# Fitting a minibinder to an iron-sulfur cluster assembly accessory protein

This site mixes oily and aromatic side chains with charged ones, across a helix, several strands and their loops. A binder has to cover the nonpolar surface without stranding polar groups away from water or a partner. The target is an iron-sulfur cluster assembly accessory protein from Actinomycetota, and the binder has 92 residues.

Target sequence: MNPTETKPDTIGITEMAADKVRELLDRETSAAPEDHEGKAYALRIAVQPGGCAGLRYALYFDDRQLEGDLIESLHGVEIRVDKMSSPYLKGAEVDYIDGLQQSGFTINNPNSKGTCACGDSAQF

Starting binder: SLLEFFEEYGKDNFKEVEEKYGDYVDRFIERMKSLSHDERRETIYSIDELAGEMQYKFLMYLLYRIAKEVNDPSVRRLSLLNARMIYNIYAN

Predicted complex (target, then binder):
């Protein structure tokens, strides 16, 4: 953790994670074109109650733009964070880890004091 | 397709959640069928709020059942994409 530097007041996504998001969206559209709804999905990130550390990250797809959203567009993916969550997530970055033992989305958050062993919750 | 993925995944992974929550999910699905398209989408946007004491497998199962049984193209893609996101975060 690098406590001496804080990212700007926005949120990021790595190129690896953005590629994975686009791949998922493209694949589902190709597999079920009759379900087309004309909606453009963004990746919504929120901090919710729960998890072993008291708060947890939620990542999900959302076509809404809510009042006060923090919005960032990087690598062809739009990210949205609601105004209640944005103070916890400013300077954070969504990454995708393709490791030998496991793979999946992670959040690198310089605002976090710690996470539980499962990696799905955070202490602020 | 994601529907086929969750059908195969569910053979080994939804047994306990169906046993514990199957009646709840059945009633949830029937309620979803009575909602408007907009109300269904609002339900899906807030579905992770059920995750307090509930497990990620419950959420994946519920979203899979919505996609399979509500018969509403406007929510099928949303449900399946979000079930896959939960899988990529927790079940990988």
């Amino acid at each position: 953790m690098n406590p001496t530097e804080t990212k700007p007041d926005t949120i990021g996504i790595t190129e690896m994670a953005a590629d994975k998001v686009r791949e998922l969206l493209d694949r589902e559209t190709s597999a079920a074109p009759e379900d087309h709804e004309g909606k453009a999905y963004a990746l919504r990130i929120a901090v919710q109650p729960g998890g072993c550390a008291g708060l947890r990250y939620a990542l999900y797809f959302d076509d809404r733009q809510l009042e006060g959203d923090l919005i960032e567009s990087l690598h062809g993916v739009e990210i949205r964070v609601d105004k209640m969550s944005s103070p916890y997530l400013k300077g954070a970055e969504v990454d995708y880890i393709d490791g030998l033992q496991q793979s999946g989305f992670t959040i690198n958050n310089p605002n976090s004091k710690g996470t539980c062993a499962c990696g799905d919750s955070a202490q602020f | 397709s994601l529907l086929e993925f969750f059908e195969e995944y569910g053979k080994d992974n939804f047994k306990e959640v169906e046993e514990k929550y199957g009646d709840y999910v059945d009633r949830f699905i029937e309620r979803m069928k009575s909602l408007s398209h907009d109300e269904r989408r609002e339900t899906i946007y807030s579905i992770d709020e059920l995750a307090g004491e509930m497990q990620y497998k419950f959420l994946m199962y519920l979203l899979y059942r919505i996609a399979k049984e509500v018969n509403d193209p406007s929510v099928r893609r949303l449900s399946l994409l979000n079930a896959r996101m939960i899988y990529n975060i927790y079940a990988n």

All structures and effects on binding here are computed estimates, not measurements. Each mutant changes the binder and is compared with the working design, the best one so far.

## 1. What does L78A+L81A+M85F do?

In binder helix 4, L78 rests on target Y41, L81 on target L24, L25, E28, Y41 and F61, and M85 on target L59, F61 and F105. The mutant is predicted to bind worse. It cannot be placed reliably on the target, so its contacts are unknown; shrinking two side chains while enlarging another may spoil the fit.

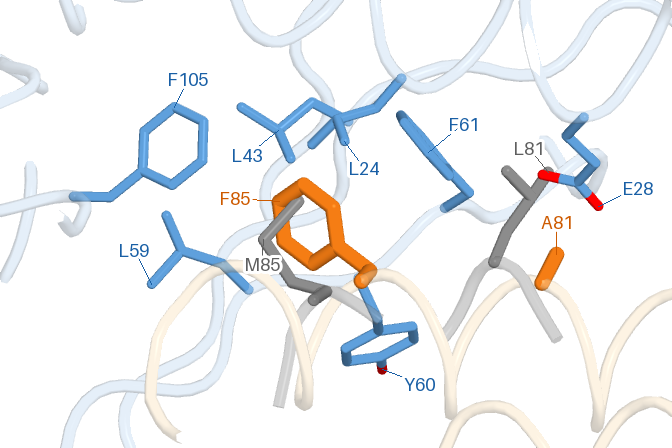
M85F and L81A near target L24, L59, F61 and F105, with old side chains gray, new ones orange and target residues blue. Dashes in these pictures mark polar contacts in a single prediction; the description keeps to bonds found in a majority of the models.

## 2. How does D48V fare?

D48, in binder helix 2, makes a salt bridge and a backbone hydrogen bond with target R56. The modelled interface improves greatly, and D48V enters the working design. Valine lies against target Y60, which binder E49 now also touches and hydrogen-bonds. A small nonpolar group probably suits this ring better than a carboxylate, which is costly to strip of water.

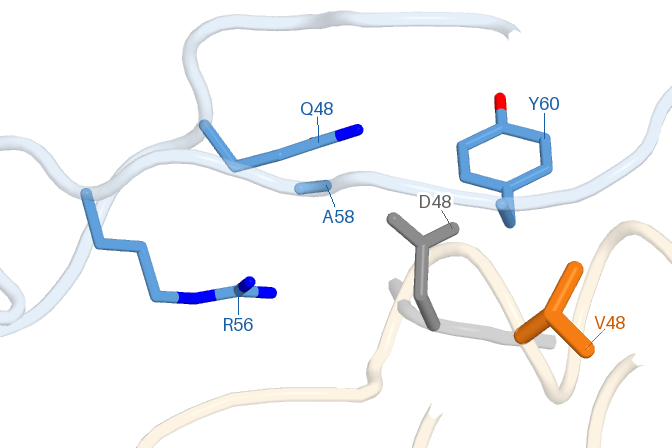
D48V beside target R56 and Y60.

## 3. What follows from R41Y+Y45A+P73N?

Binder R41 pairs with target E37 and D63, and binder P73 touches target D35. Binder Y45 lies across target Y60, D62 and R64, hydrogen-bonding to D62 and D63. The predicted effect is strongly negative. The new tyrosine and asparagine hydrogen-bond to target D63 and D35 respectively, but alanine reaches only target Y60. Losing Y45's network is a plausible cause, though the changes are not separated here.

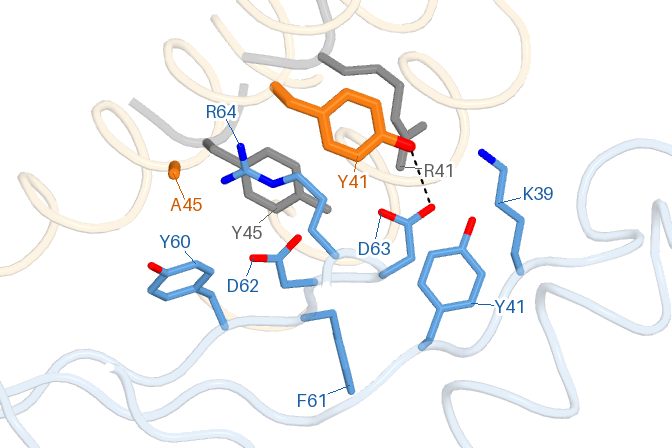
Y45A and R41Y near target Y60, D62, D63 and R64.

## 4. What happens with Y45N?

Here only Y45, the helix 2 ring spanning target Y60 to R64, is replaced. The change is predicted to be very damaging. Asparagine touches just target R64 and is probably too short to reproduce the hydrogen bonds.

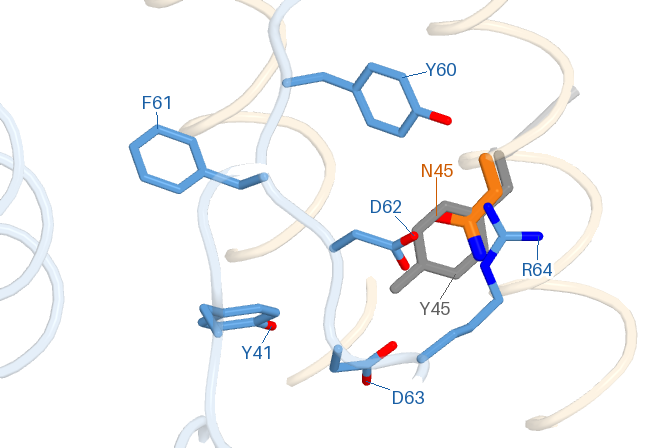
Y45N facing target D62, D63 and R64.

## 5. How does S1Y affect the interface?

S1, at the binder's tip, only grazes target A31. Predicted binding is weaker. Tyrosine lies on target R27 and hydrogen-bonds to it, so the contacts do not explain the decline.

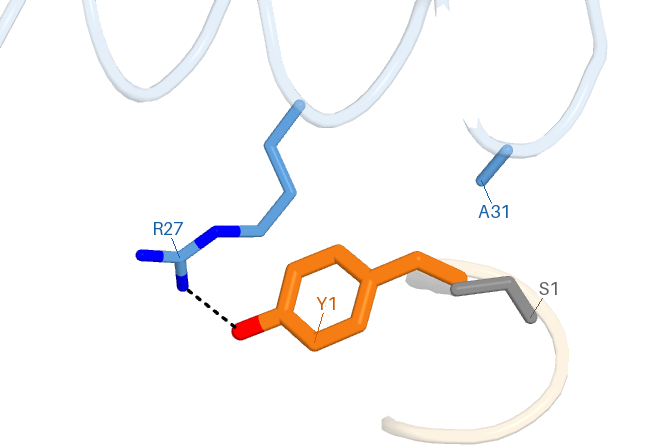
S1Y with target R27 and A31.

## 6. What comes of V75N?

V75, in binder helix 4, has no lasting contact with the target. The modelled interface deteriorates. Asparagine finds no partner either, and binder E42 loses its salt bridge to target R64. The effect may be indirect, since asparagine is a poor helix former.

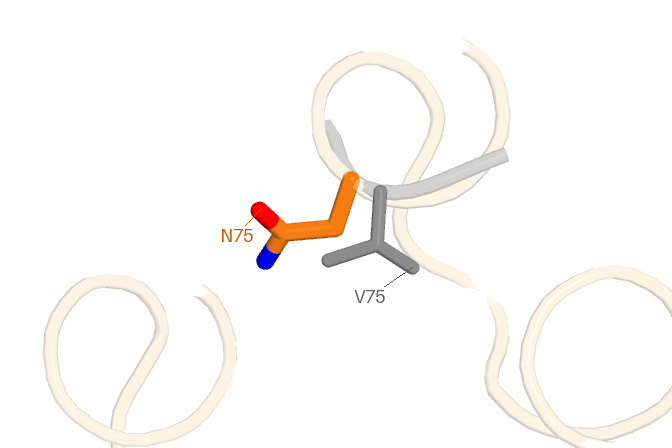
V75N, with no target residue near enough to draw.

## 7. What is the effect of E49D+E53R+L78P?

Binder E49 hydrogen-bonds to target R56 and Y60 and pairs with R64; binder E53 brushes target G50, and binder L78 meets target Y41. The combination is predicted to be damaging. Aspartate trades target Y60 and R64 for Q48, arginine skims target P49, and proline still meets target Y41. Either the shorter acid or proline's strain on helix 4 could be responsible.

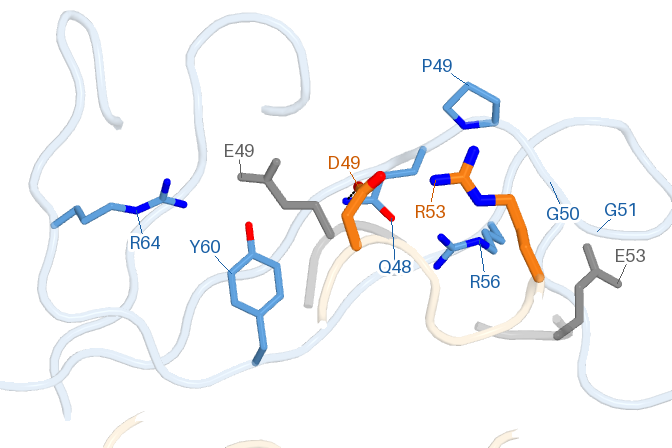
E49D and E53R near target Q48, P49, Y60 and R64.

## 8. What does R41Y do alone?

R41, in binder helix 2, forms salt bridges with target E37 and D63, close to the like-charged K39. The predicted effect is negative. Tyrosine hydrogen-bonds to target Y41 and D63, which apparently does not make up for the lost charge pairing.

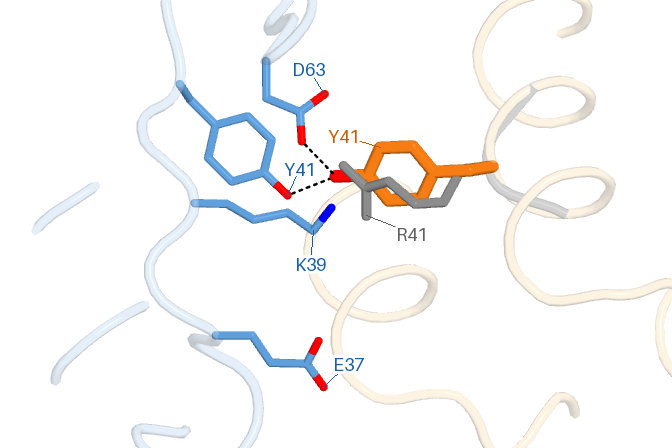
R41Y among target E37, K39, Y41 and D63.

## 9. How does Y45Q compare?

Glutamine replaces the binder tyrosine that hydrogen-bonds to target D62 and D63. This mutant is predicted to bind far worse. Like asparagine, glutamine contacts only target R64, suggesting that the position needs a broad ring as well as a polar tip.

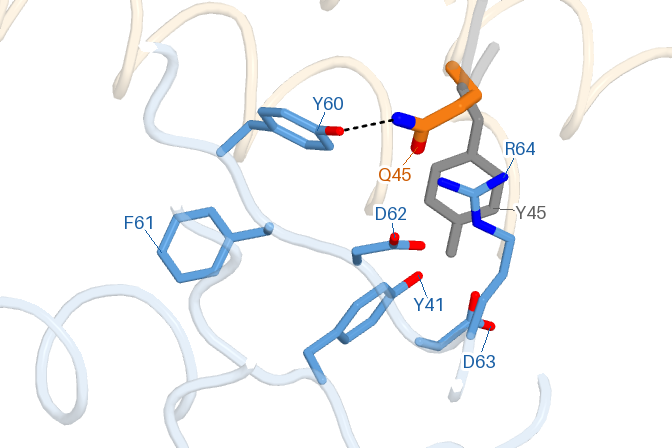
Y45Q opposite target Y60, D62, D63 and R64.

## 10. What happens with L78E+N88L+I89R?

These helix 4 residues rest on target Y41, F105 and L59, respectively. The modelled interface deteriorates sharply. Glutamate hydrogen-bonds to target Y41 but sits near the acidic D63, leucine adds target K20, and arginine reaches the backbone of target Y57. Binder Y45 and E49 lose their polar links to target D63 and R64. Putting charges on a largely nonpolar face may be the cost.

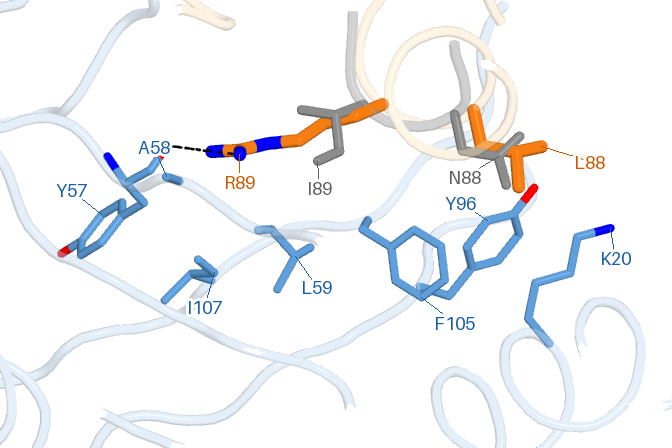
I89R and N88L near target K20, Y57, L59 and F105.

## 11. Where does M85I lead?

Binder M85 nestles among target L59, F61 and F105. The change is predicted to be highly damaging. Isoleucine keeps the same neighbours, while binder E49 loses its salt bridge to target R64. A stiff, branched side chain probably fits this space less well than flexible methionine.

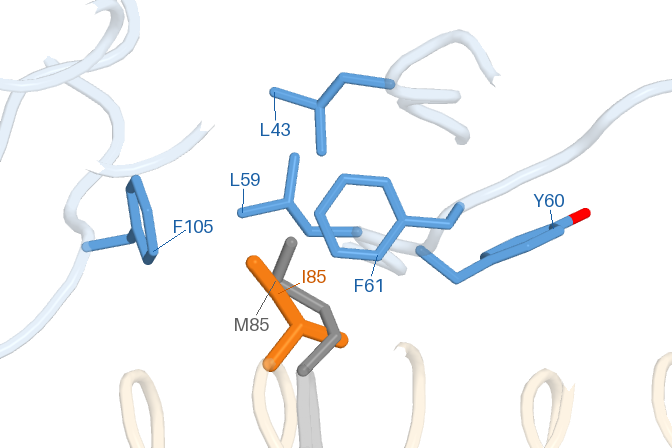
M85I against target L59, F61 and F105.

## 12. What does Y90Q do?

Y90, late in binder helix 4, makes only glancing contact with target R56 and D120. Binding is predicted to be worse. Glutamine has no persistent target partner, and such marginal contacts offer little explanation.

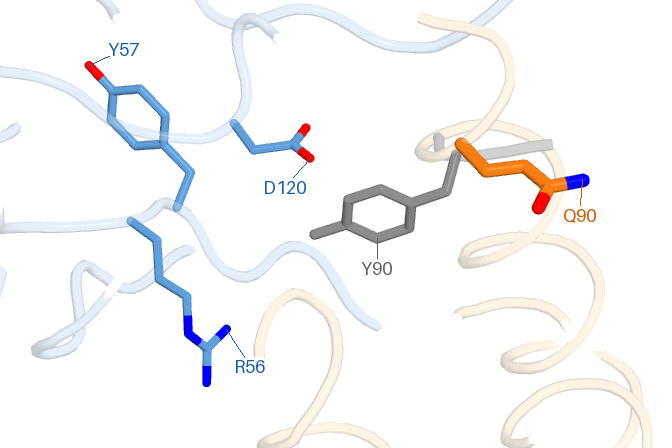
Y90Q near target R56, Y57 and D120.

## 13. How does R41M+R76G+L78V fare?

Binder R41 pairs with target E37 and D63, binder R76 pairs with target D35, and binder L78 leans on target Y41. The predicted effect is negative. Valine keeps its contact, but methionine and glycine cannot form the salt bridges. Lost charge pairing may contribute, as may glycine loosening helix 4.

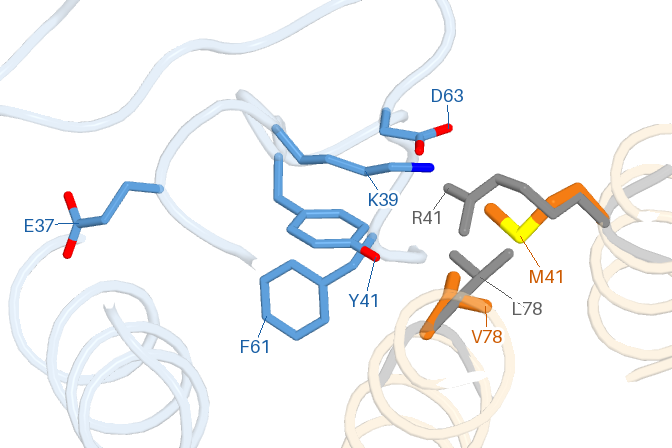
R41M and L78V beside target E37, Y41 and D63.

## 14. What comes of E49D+S74R+L81F?

Binder E49 engages target R56, Y60 and R64, binder S74 skims target E37, and binder L81 sits among target L25, E28, Y41 and F61. Much weaker binding is predicted. No dependable arrangement of the complex emerges, so crowding by phenylalanine and the acid's shorter reach are only possibilities.

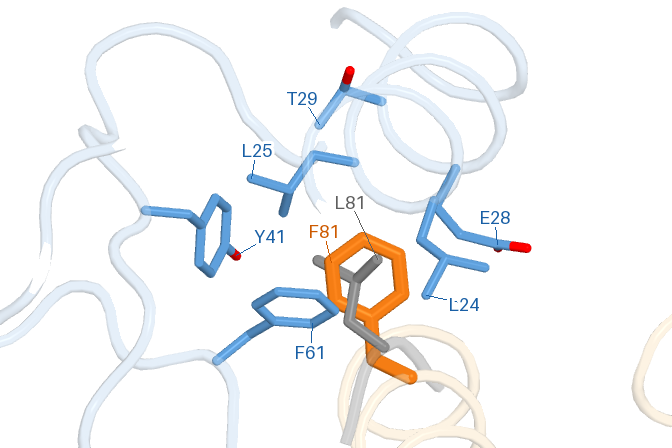
L81F with target L25, E28, Y41 and F61.

## 15. What follows from L2H+E53Y+Y90F?

L2, in binder helix 1, touches target E28. Binder E53, in a loop, grazes target G50, as binder Y90 does target R56 and D120. The mutant is predicted to bind better, and all three changes join the working design.

Histidine lies along target L24, R27 and E28, hydrogen-bonding to the L24 backbone. Tyrosine covers target Q48, P49 and R56 and bonds to the P49 backbone, while phenylalanine merely brushes target S121. Binder N88 also gains hydrogen bonds to target Y96 and the F105 backbone. Broader coverage probably helps, but no single change can be credited.

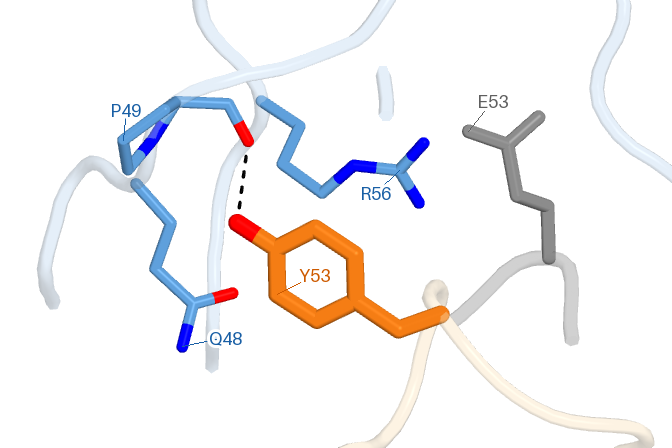
E53Y near target Q48, P49 and R56, with the old binder laid onto the new pose.

## 16. What does L81F do alone?

Binder L81 still sits among target L25, E28, Y41 and F61. The modelled interface deteriorates greatly. Phenylalanine keeps those neighbours, but binder H2 stops resting on target L24, and binder Y45 loses its bond to the target D63 backbone. The larger ring may push the binder out of its seat.

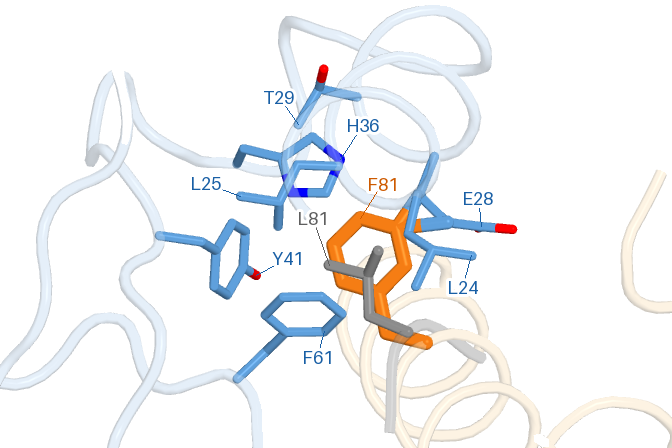
L81F amid target L24, L25, Y41 and F61.

## 17. How does G52P+N88L+I89L compare?

The backbone of binder G52 bonds to target R56, binder N88 bonds to target Y96 and F105, and binder I89 touches target L59, F105 and F124. The predicted effect is strongly negative. Proline keeps the backbone bond and adds contact with target A58, but binder L88 loses target Y96 and binder L89 retains only target L59. These losses, or a stiffened loop, could explain the result.

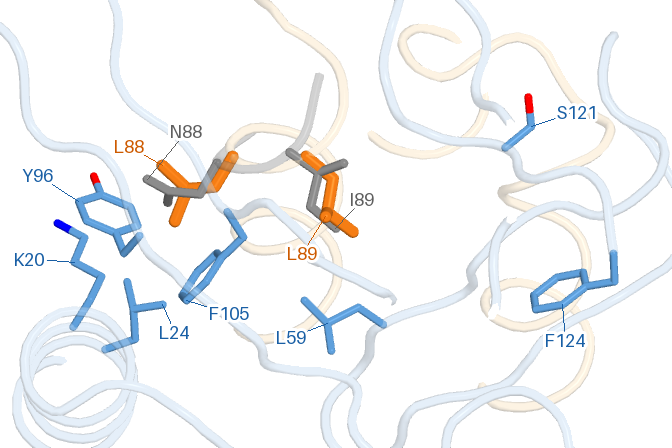
N88L and I89L near target L59, Y96, F105 and F124.

## What this target wants

The best design overall is L2H+D48V+E53Y+Y90F, predicted to bind far better than the start, with a confidently modelled interface.

Final binder: SHLEFFEEYGKDNFKEVEEKYGDYVDRFIERMKSLSHDERRETIYSIVELAGYMQYKFLMYLLYRIAKEVNDPSVRRLSLLNARMIYNIFAN

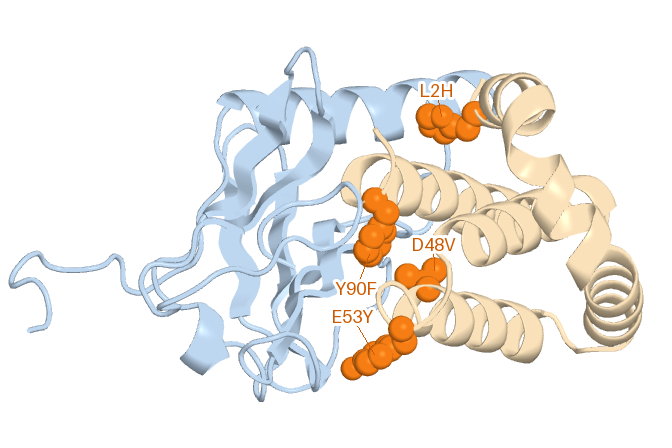
The final complex, with the target pale blue, the binder pale orange and side chains that differ from the start as orange spheres.

In binder helix 4, the predictions favor leucine at 81 and methionine at 85, on the nonpolar patch around target F61. Shape seems to matter, since even the hydrophobic replacements tried fare badly. Binder L78, N88 and I89 flank this core, though they are only changed in combinations.

In helix 2, they favor arginine at 41 near target D63, tyrosine at 45 for both its ring and its hydroxyl, and a small nonpolar residue at 48 against target Y60, even at the price of a salt bridge. Glutamate at 49, histidine at 2 and tyrosine at 53 have support only from combined changes.

The predictions argue against extra bulk at 81, branching at 85 and amides at 45, and more tentatively against charges on the nonpolar face or poor helix formers in helix 4.